Mutations in a minibinder against a DUF4303 domain-containing protein

The target is a bacterial DUF4303 domain-containing protein.

Target sequence: MKMDGLRMEFADFEQKLKENLAELVGQVLQAEAHVTYIGFVTTDDFYGAFVTYNQVGEENIWEHFEWKKGLSPDFLYQPLVDVVEKNEKINFMEPSKEKWQFAETLIEVFREQLQQLPDAIFTRPGYDRNELIFFMTVSDGDYMDEMMIESVERFNSKKAISRCLGTGWKNFKTREQLPSCLFFCLF

Starting binder sequence: SSEEKLQEILDKTLELYQGSDPKSEEDLQKVMDFFEKEAKPLLEEHPELLDSLKEKIKELRKKMRKKGGSPEFAYFIFFLYRFIQKFRRR

Predicted starting complex, target first:
Amino acid sequence: MKMDGLRMEFADFEQKLKENLAELVGQVLQAEAHVTYIGFVTTDDFYGAFVTYNQVGEENIWEHFEWKKGLSPDFLYQPLVDVVEKNEKINFMEPSKEKWQFAETLIEVFREQLQQLPDAIFTRPGYDRNELIFFMTVSDGDYMDEMMIESVERFNSKKAISRCLGTGWKNFKTREQLPSCLFFCLF
Amino acid sequence: SSEEKLQEILDKTLELYQGSDPKSEEDLQKVMDFFEKEAKPLLEEHPELLDSLKEKIKELRKKMRKKGGSPEFAYFIFFLYRFIQKFRRR
Repeated sequence: MKMDGLRMEFADFEQKLKENLAELVGQVLQAEAHVTYIGFVTTDDFYGAFVTYNQVGEENIWEHFEWKKGLSPDFLYQPLVDVVEKNEKINFMEPSKEKWQFAETLIEVFREQLQQLPDAIFTRPGYDRNELIFFMTVSDGDYMDEMMIESVERFNSKKAISRCLGTGWKNFKTREQLPSCLFFCLF
Repeated sequence: SSEEKLQEILDKTLELYQGSDPKSEEDLQKVMDFFEKEAKPLLEEHPELLDSLKEKIKELRKKMRKKGGSPEFAYFIFFLYRFIQKFRRR
């Protein structure tokens, strides 16, 4: 495998995901009877992440910031903060090619570990993985829409996307925003 | 100054959090209701303070990390970031 320097800096974080992600997802699926969406939400500067998931009645993925339920495990905080601190020459306060590359790498690390989750995590509580959507985004700031779209498409089967979101899901979110979704950070 | 007012609101919010049950969703909601009630009009009048708020939250995260951190405190911090997201989407 060809490795770039940024991807290698995620190695410790990736190991923490490998060790803990299955239990975390299992906790979510046991805590709520009808979860459809499980989100990994980070900050604009990627300084830790938390998990949010929907309850019945919270059915719009773009309104995830209104959802009541979430978890904040240590393994999504400290190991990710360590990666960010190794990359402090990236200016995380502004959109840039380097900031987006960091976001894409974070998405890829999650994609790899989500794909390795054993089926028993889903089937034991009675879920079909094709009826669940994983996503990743930022709670505020640059690339919020882009991370949502890319993570949904990369984390989930086409069947799950079709069943849970439908073909028009990317269009629902933008009617209140003045700039294009590519330049979301305007005030 | 409005910057000093923002810091005072955040300090009081943290004080309320520290006096609350960190595992109680009701207590956390009361803390966040206080923060939103106090911060919203200030930030509407001085929207440039949103970046200052983000920096203050970042400093608070670093301070808590130095003290060992907790998942409950991390969740409180992310509720503060959710407020910023909602405010920008208005």

All structures and binding effects described here come from computational prediction rather than measurement.

1. Is predicted binding enhanced by the binder mutations Q85I/R89Y? No, it is diminished, and the starting design remains the baseline. In the binder's fourth helix, Q85 hydrogen-bonds to the backbone of target S139 and rests against F65, D140 and M144, while binder R89 contacts target F65 and forms a salt bridge with D145. Isoleucine cannot make that hydrogen bond and tyrosine lacks the charge, so either loss could matter, but the mutant cannot be placed reliably on the target.

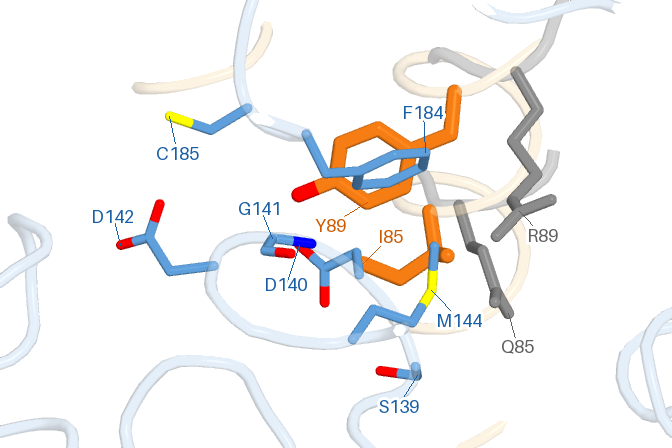
Q85I/R89Y laid onto the baseline pose near target S139, D140 and M144, with old side chains in gray, new ones in orange and target residues in blue. These views use one predicted model apiece and draw its polar contacts as dashes; some don't hold up in repeat predictions, and the text doesn't count them.

2. Judge the F78L/K86P mutant: does predicted binding drop? Yes, it drops. Binder F78 lies against target T43, G48, A49 and F50, and binder K86 against target F65 and E66. The mutant has no dependable binding position. Leucine may fill the ring's space poorly and proline may distort helix 4, but their effects cannot be separated.

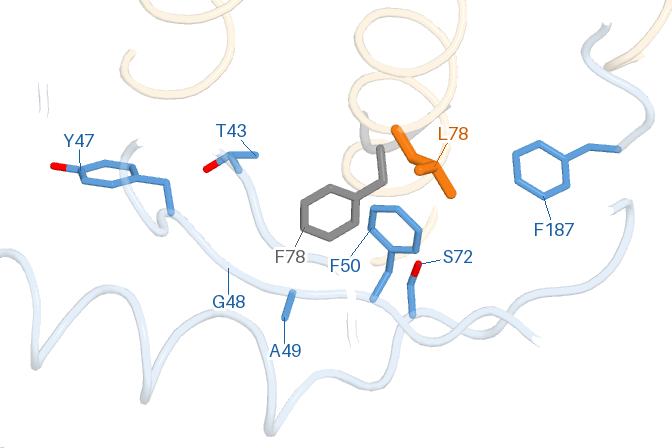
F78L beside target T43, G48, A49 and F50.

3. Does R61L confer improved recognition of the target? No; predicted recognition is about the same, and the mutation is not kept. In helix 3, binder R61 hydrogen-bonds to target T43 and pairs with D45. Leucine only grazes those residues and target Y47, and the salt bridge from binder R65 to target E85 also disappears. These polar contacts seem dispensable in this baseline.

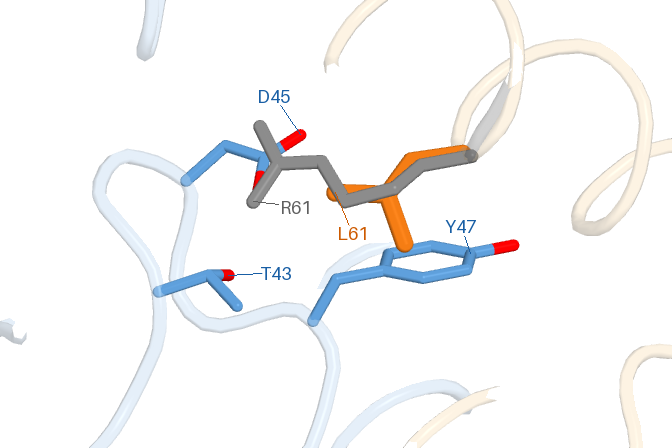
R61L near target T43, D45 and Y47, with the old binder laid onto the new pose.

4. Imagine a binder that differs from the baseline only by K86Q. How would its affinity compare? Its predicted affinity is lower. Binder K86 sits against target F65 and E66, whereas the glutamine mutant yields no trustworthy complex. Glutamine is shorter and neutral, which suggests that this spot beside an acidic target residue favors reach, positive charge or both.

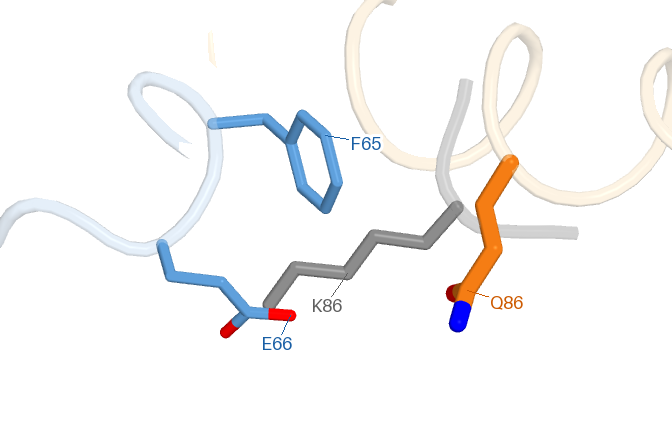
K86Q laid onto the baseline pose beside target F65 and E66.

5. Does R82H/R88F make this a better binder? No, it is predicted to be a worse one. In helix 4, binder R82 contacts target F50 and hydrogen-bonds to the W67 backbone, while binder R88 forms a salt bridge with target D140. Neither ring offers arginine's reach or steady positive charge. That may explain the decline, although the mutant's placement is too uncertain to show new contacts.

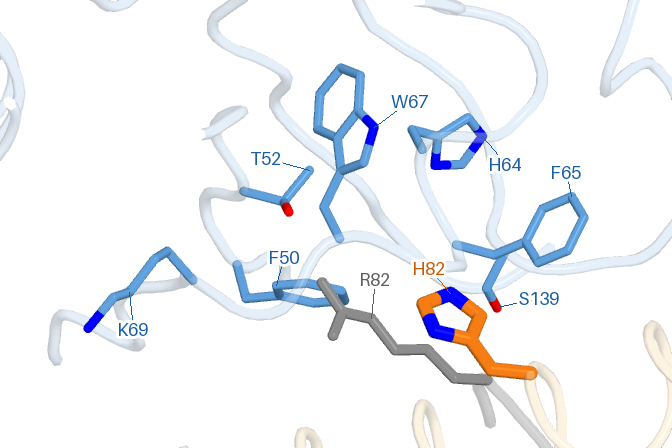
R82H among target F50, H64, F65 and W67.

6. Does R82F/Q85Y weaken binding? No, modelled binding looks unaffected, and the baseline stands. Hydrogen bonds to the target backbone at W67 and S139 give way to aromatic packing: binder F82 meets target F50, F183 and L186, and binder Y85 meets target H64, F65 and S139. The binder also shifts, so that its K58, R65 and Y81 gain contacts with target D44, E88 and D45, respectively. These gains plausibly offset the losses.

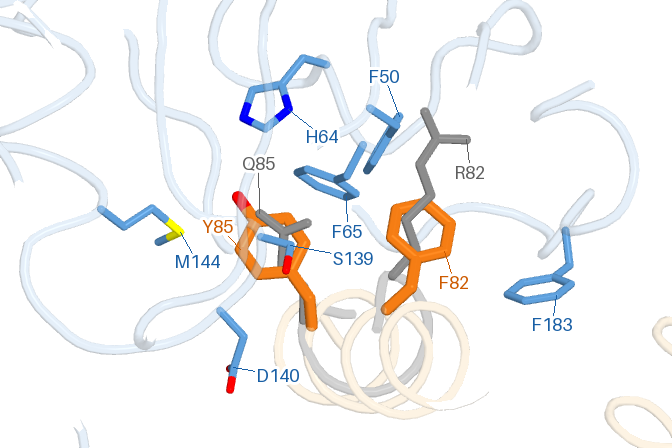
R82F/Q85Y with target F50, H64, F65, S139 and F183.

7. Is binding enhanced in the K54G/R61Y mutant? No, predicted binding is essentially unaltered, and neither mutation is kept. Glycine at binder position 54, in helix 3, removes a salt bridge to target D140. Binder Y61 trades arginine's links with target T43 and D45 for packing on Y47 and a hydrogen bond to its backbone. Binder R65 now pairs with target D45, which may help compensate.

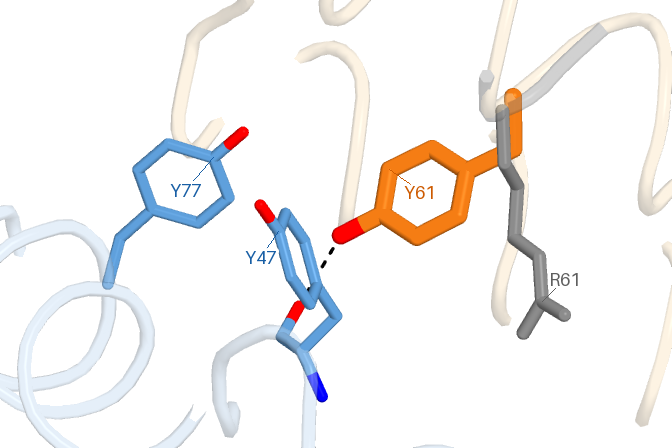
R61Y near target Y47 and Y77, with the old binder laid onto the new pose.

8. Judge the A74V/R88G mutant: does predicted binding drop? No, it holds steady, and the baseline is unchanged. In helix 4, binder V74 reaches target Y77 where alanine has no lasting contact, while binder G88 gives up the salt bridge to target D140. The pose shifts: binder Y81 moves from target T43 to S139 and D140, and binder R65 and Y75 lose target E85 and S72, respectively. Arginine at 88 appears replaceable, at least alongside A74V.

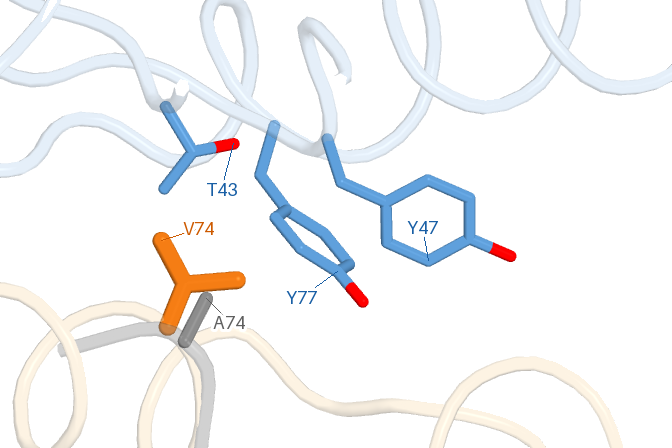
A74V near target T43, Y47 and Y77, with the old binder laid onto the new pose.

9. Does M64A/K86R confer improved recognition of the target? Yes, predicted recognition improves, and this mutant becomes the baseline. Binder R86 retains lysine's packing against target F65 and E66 and adds a hydrogen bond to the F65 backbone. This fits the preference for a long, positive side chain suggested by K86Q. Binder position 64, in helix 3, has no stable target contact before or after, but M64A could contribute indirectly.

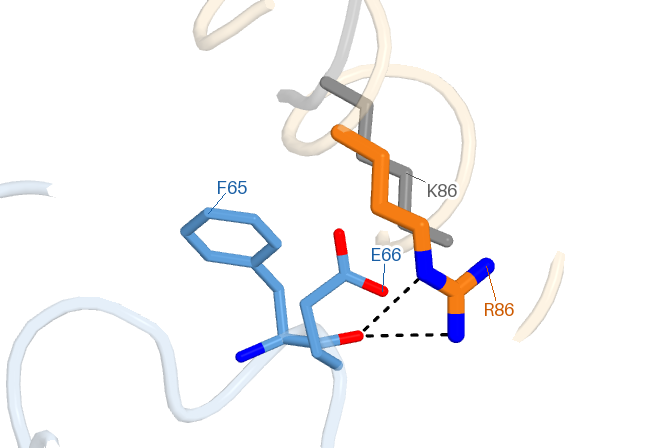
K86R beside target F65 and E66.

10. Imagine the baseline altered only by R65K/F78L. How would its affinity compare? Its expected affinity is lower. In this baseline, binder R65 in helix 3 packs against and hydrogen-bonds to target Y47 and pairs with E85, while binder F78 rests on target F50. The mutant settles into no convincing pose. Both mutants containing F78L fare worse, hinting that the ring matters, but neither isolates that mutation.

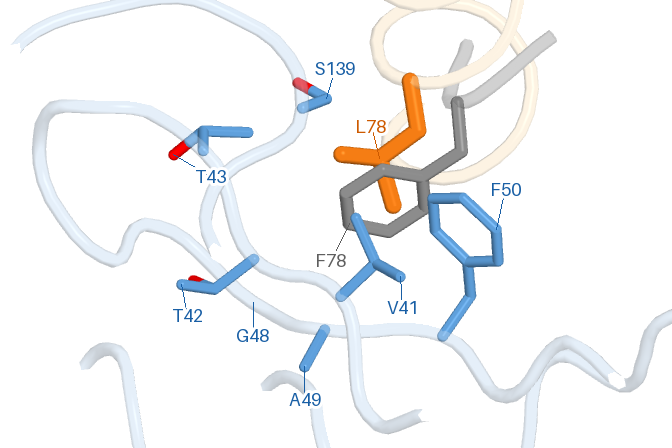
F78L among target V41, T43, F50 and S139.

11. Does E25W/R88F make this a better binder? No, it is modelled as a worse one. In helix 2, binder E25 has no regular partner on the target, whereas W25 hydrogen-bonds to the target K68 backbone and lies along K69, G70 and L71. However, binder F88 makes no lasting contact, and target D140 loses its salt bridges to both binder positions 88 and 54. The added surface apparently fails to make up for those losses.

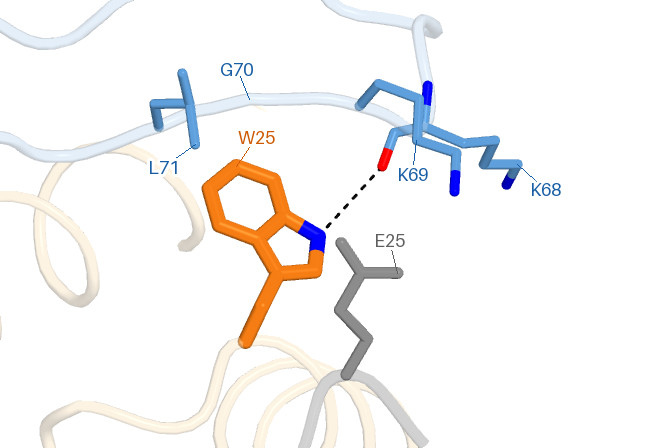
E25W alongside target K68, K69, G70 and L71.

12. Does R82Q/R88H weaken binding? Yes, in the prediction it does. The baseline's R82 hydrogen-bonds to the backbones of target F65 and W67, but glutamine keeps only the packing against F65. Binder H88 loses the salt bridge to target D140 and finds no steady replacement. Shorter, largely neutral side chains probably serve these sites less well, though the cost cannot be assigned to either mutation alone.

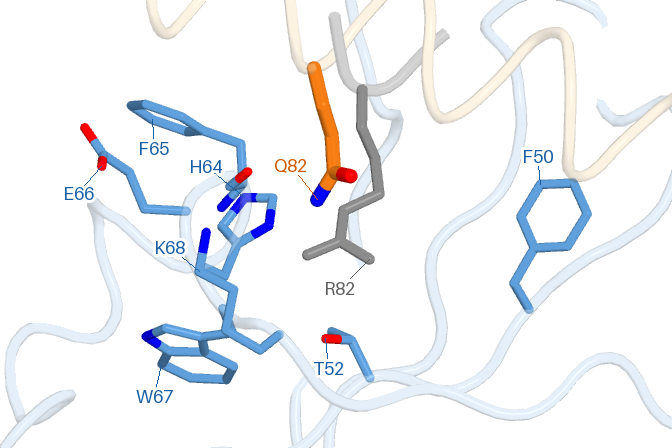
R82Q near target F50, F65, E66 and W67.

13. Is binding enhanced by Y75R? No, computed binding is diminished. In helix 4, binder Y75 nestles against target F50, L71 and S72 and hydrogen-bonds to the G70 backbone. Arginine merely brushes S72, and the salt bridge between binder R89 and target D145 is lost as well. This partly hydrophobic patch seems to suit a flat ring better than a flexible, charged chain.

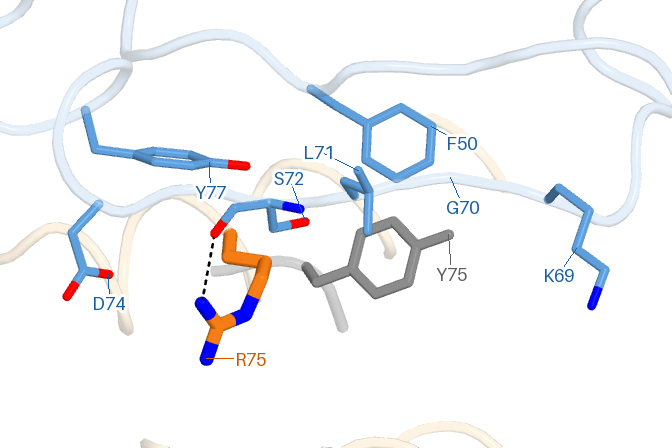
Y75R with target F50, G70, L71 and S72.

14. Judge the K54H/Y81G mutant: does predicted binding drop? No, it climbs, and both mutations join the baseline. Binder K54's salt bridges to target D44 and D140 give way to a histidine that packs against D140 and hydrogen-bonds to it. In helix 4, binder Y81 contacts target T43, whereas glycine only skims S139 and D140. Binder R61 gains contact with target T43 and a salt bridge to D140, while binder R88 loses its own. Removing the tyrosine may make room for this rearrangement, but neither mutation is tested alone.

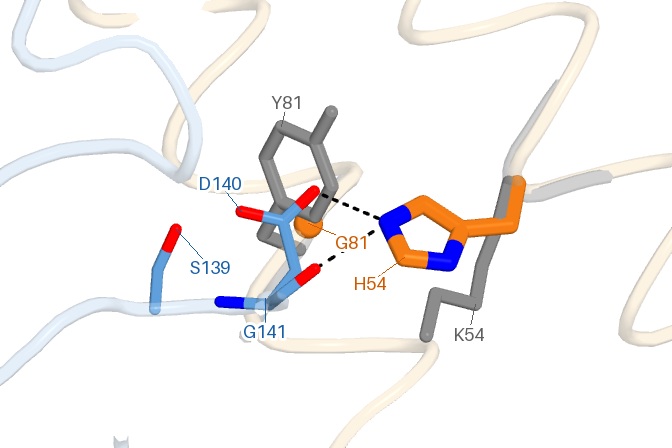
K54H/Y81G near target S139, D140 and G141, with the old binder laid onto the new pose.

15. Does H54R confer improved recognition of the target? No, predicted recognition worsens. Binder R54 forms a salt bridge with target D140 in place of histidine's hydrogen bond and packing. Binder I84 gains contact with that aspartate, but binder R61 loses its salt bridge to it. The two arginines may compete for one carboxylate, which the smaller histidine can share with R61.

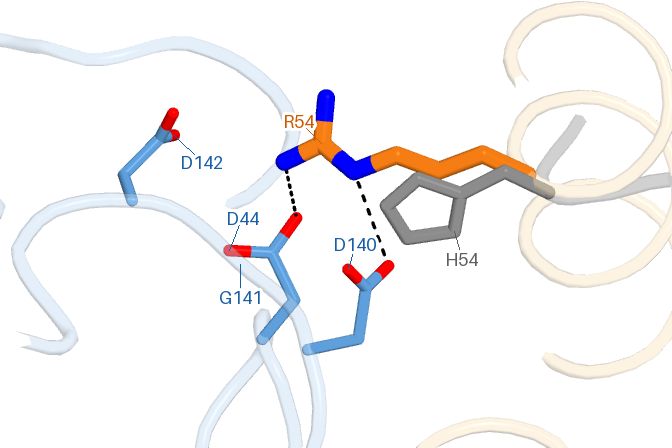
H54R near target D44, D140, G141 and D142.

16. Imagine a binder that differs from the baseline only by F78Y. How would its affinity compare? Its predicted affinity is higher, and the mutation is kept. Both rings sit against target V41, F50 and S139. The added hydroxyl shows no new hydrogen bond, and binder R82 loses one to the target H64 backbone, so the contacts do not explain the gain.

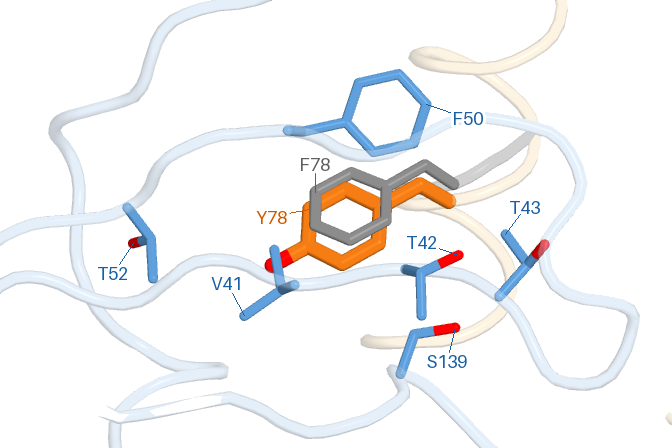
F78Y among target V41, F50, T52 and S139.

The best design overall carries K54H/M64A/F78Y/Y81G/K86R. It is predicted to bind far better than the starting design, and its interface is modelled with confidence.

Final binder sequence: SSEEKLQEILDKTLELYQGSDPKSEEDLQKVMDFFEKEAKPLLEEHPELLDSLHEKIKELRKKARKKGGSPEFAYFIYFLGRFIQRFRRR

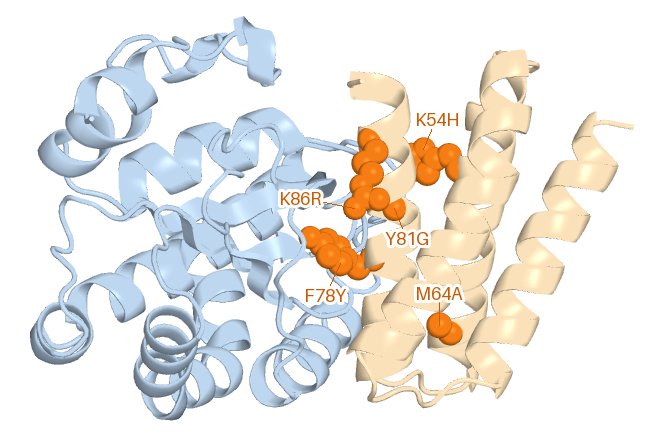
The whole final complex, with the target in pale blue, the binder in pale orange and side chains that differ from the start as orange spheres.

Against this target, the predictions favor an interface carried mainly by the binder's helix 4. Aromatic residues at 75 and 78, both tyrosine in the best design, cover target F50. Long polar side chains at binder R82, Q85, R86 and R89 gather around target F65, with R82 bonding to the target backbone and R86 and R89 pairing with target E66 and D145. An aromatic pair at 82 and 85 is tolerated in the starting design but brings no gain. From helix 3, the favored arrangement has binder H54 and R61 sharing target D140, accompanied by small residues at binder positions 64 and 81 whose separate contributions are unknown.

The predictions disfavor glutamine at binder position 86, arginine at 75 and arginine in place of H54. Leucine at 78, rings at 88, histidine or glutamine at 82, lysine at 65, proline at 86 and the Q85I/R89Y pair also deserve caution, though that evidence comes only from double mutants.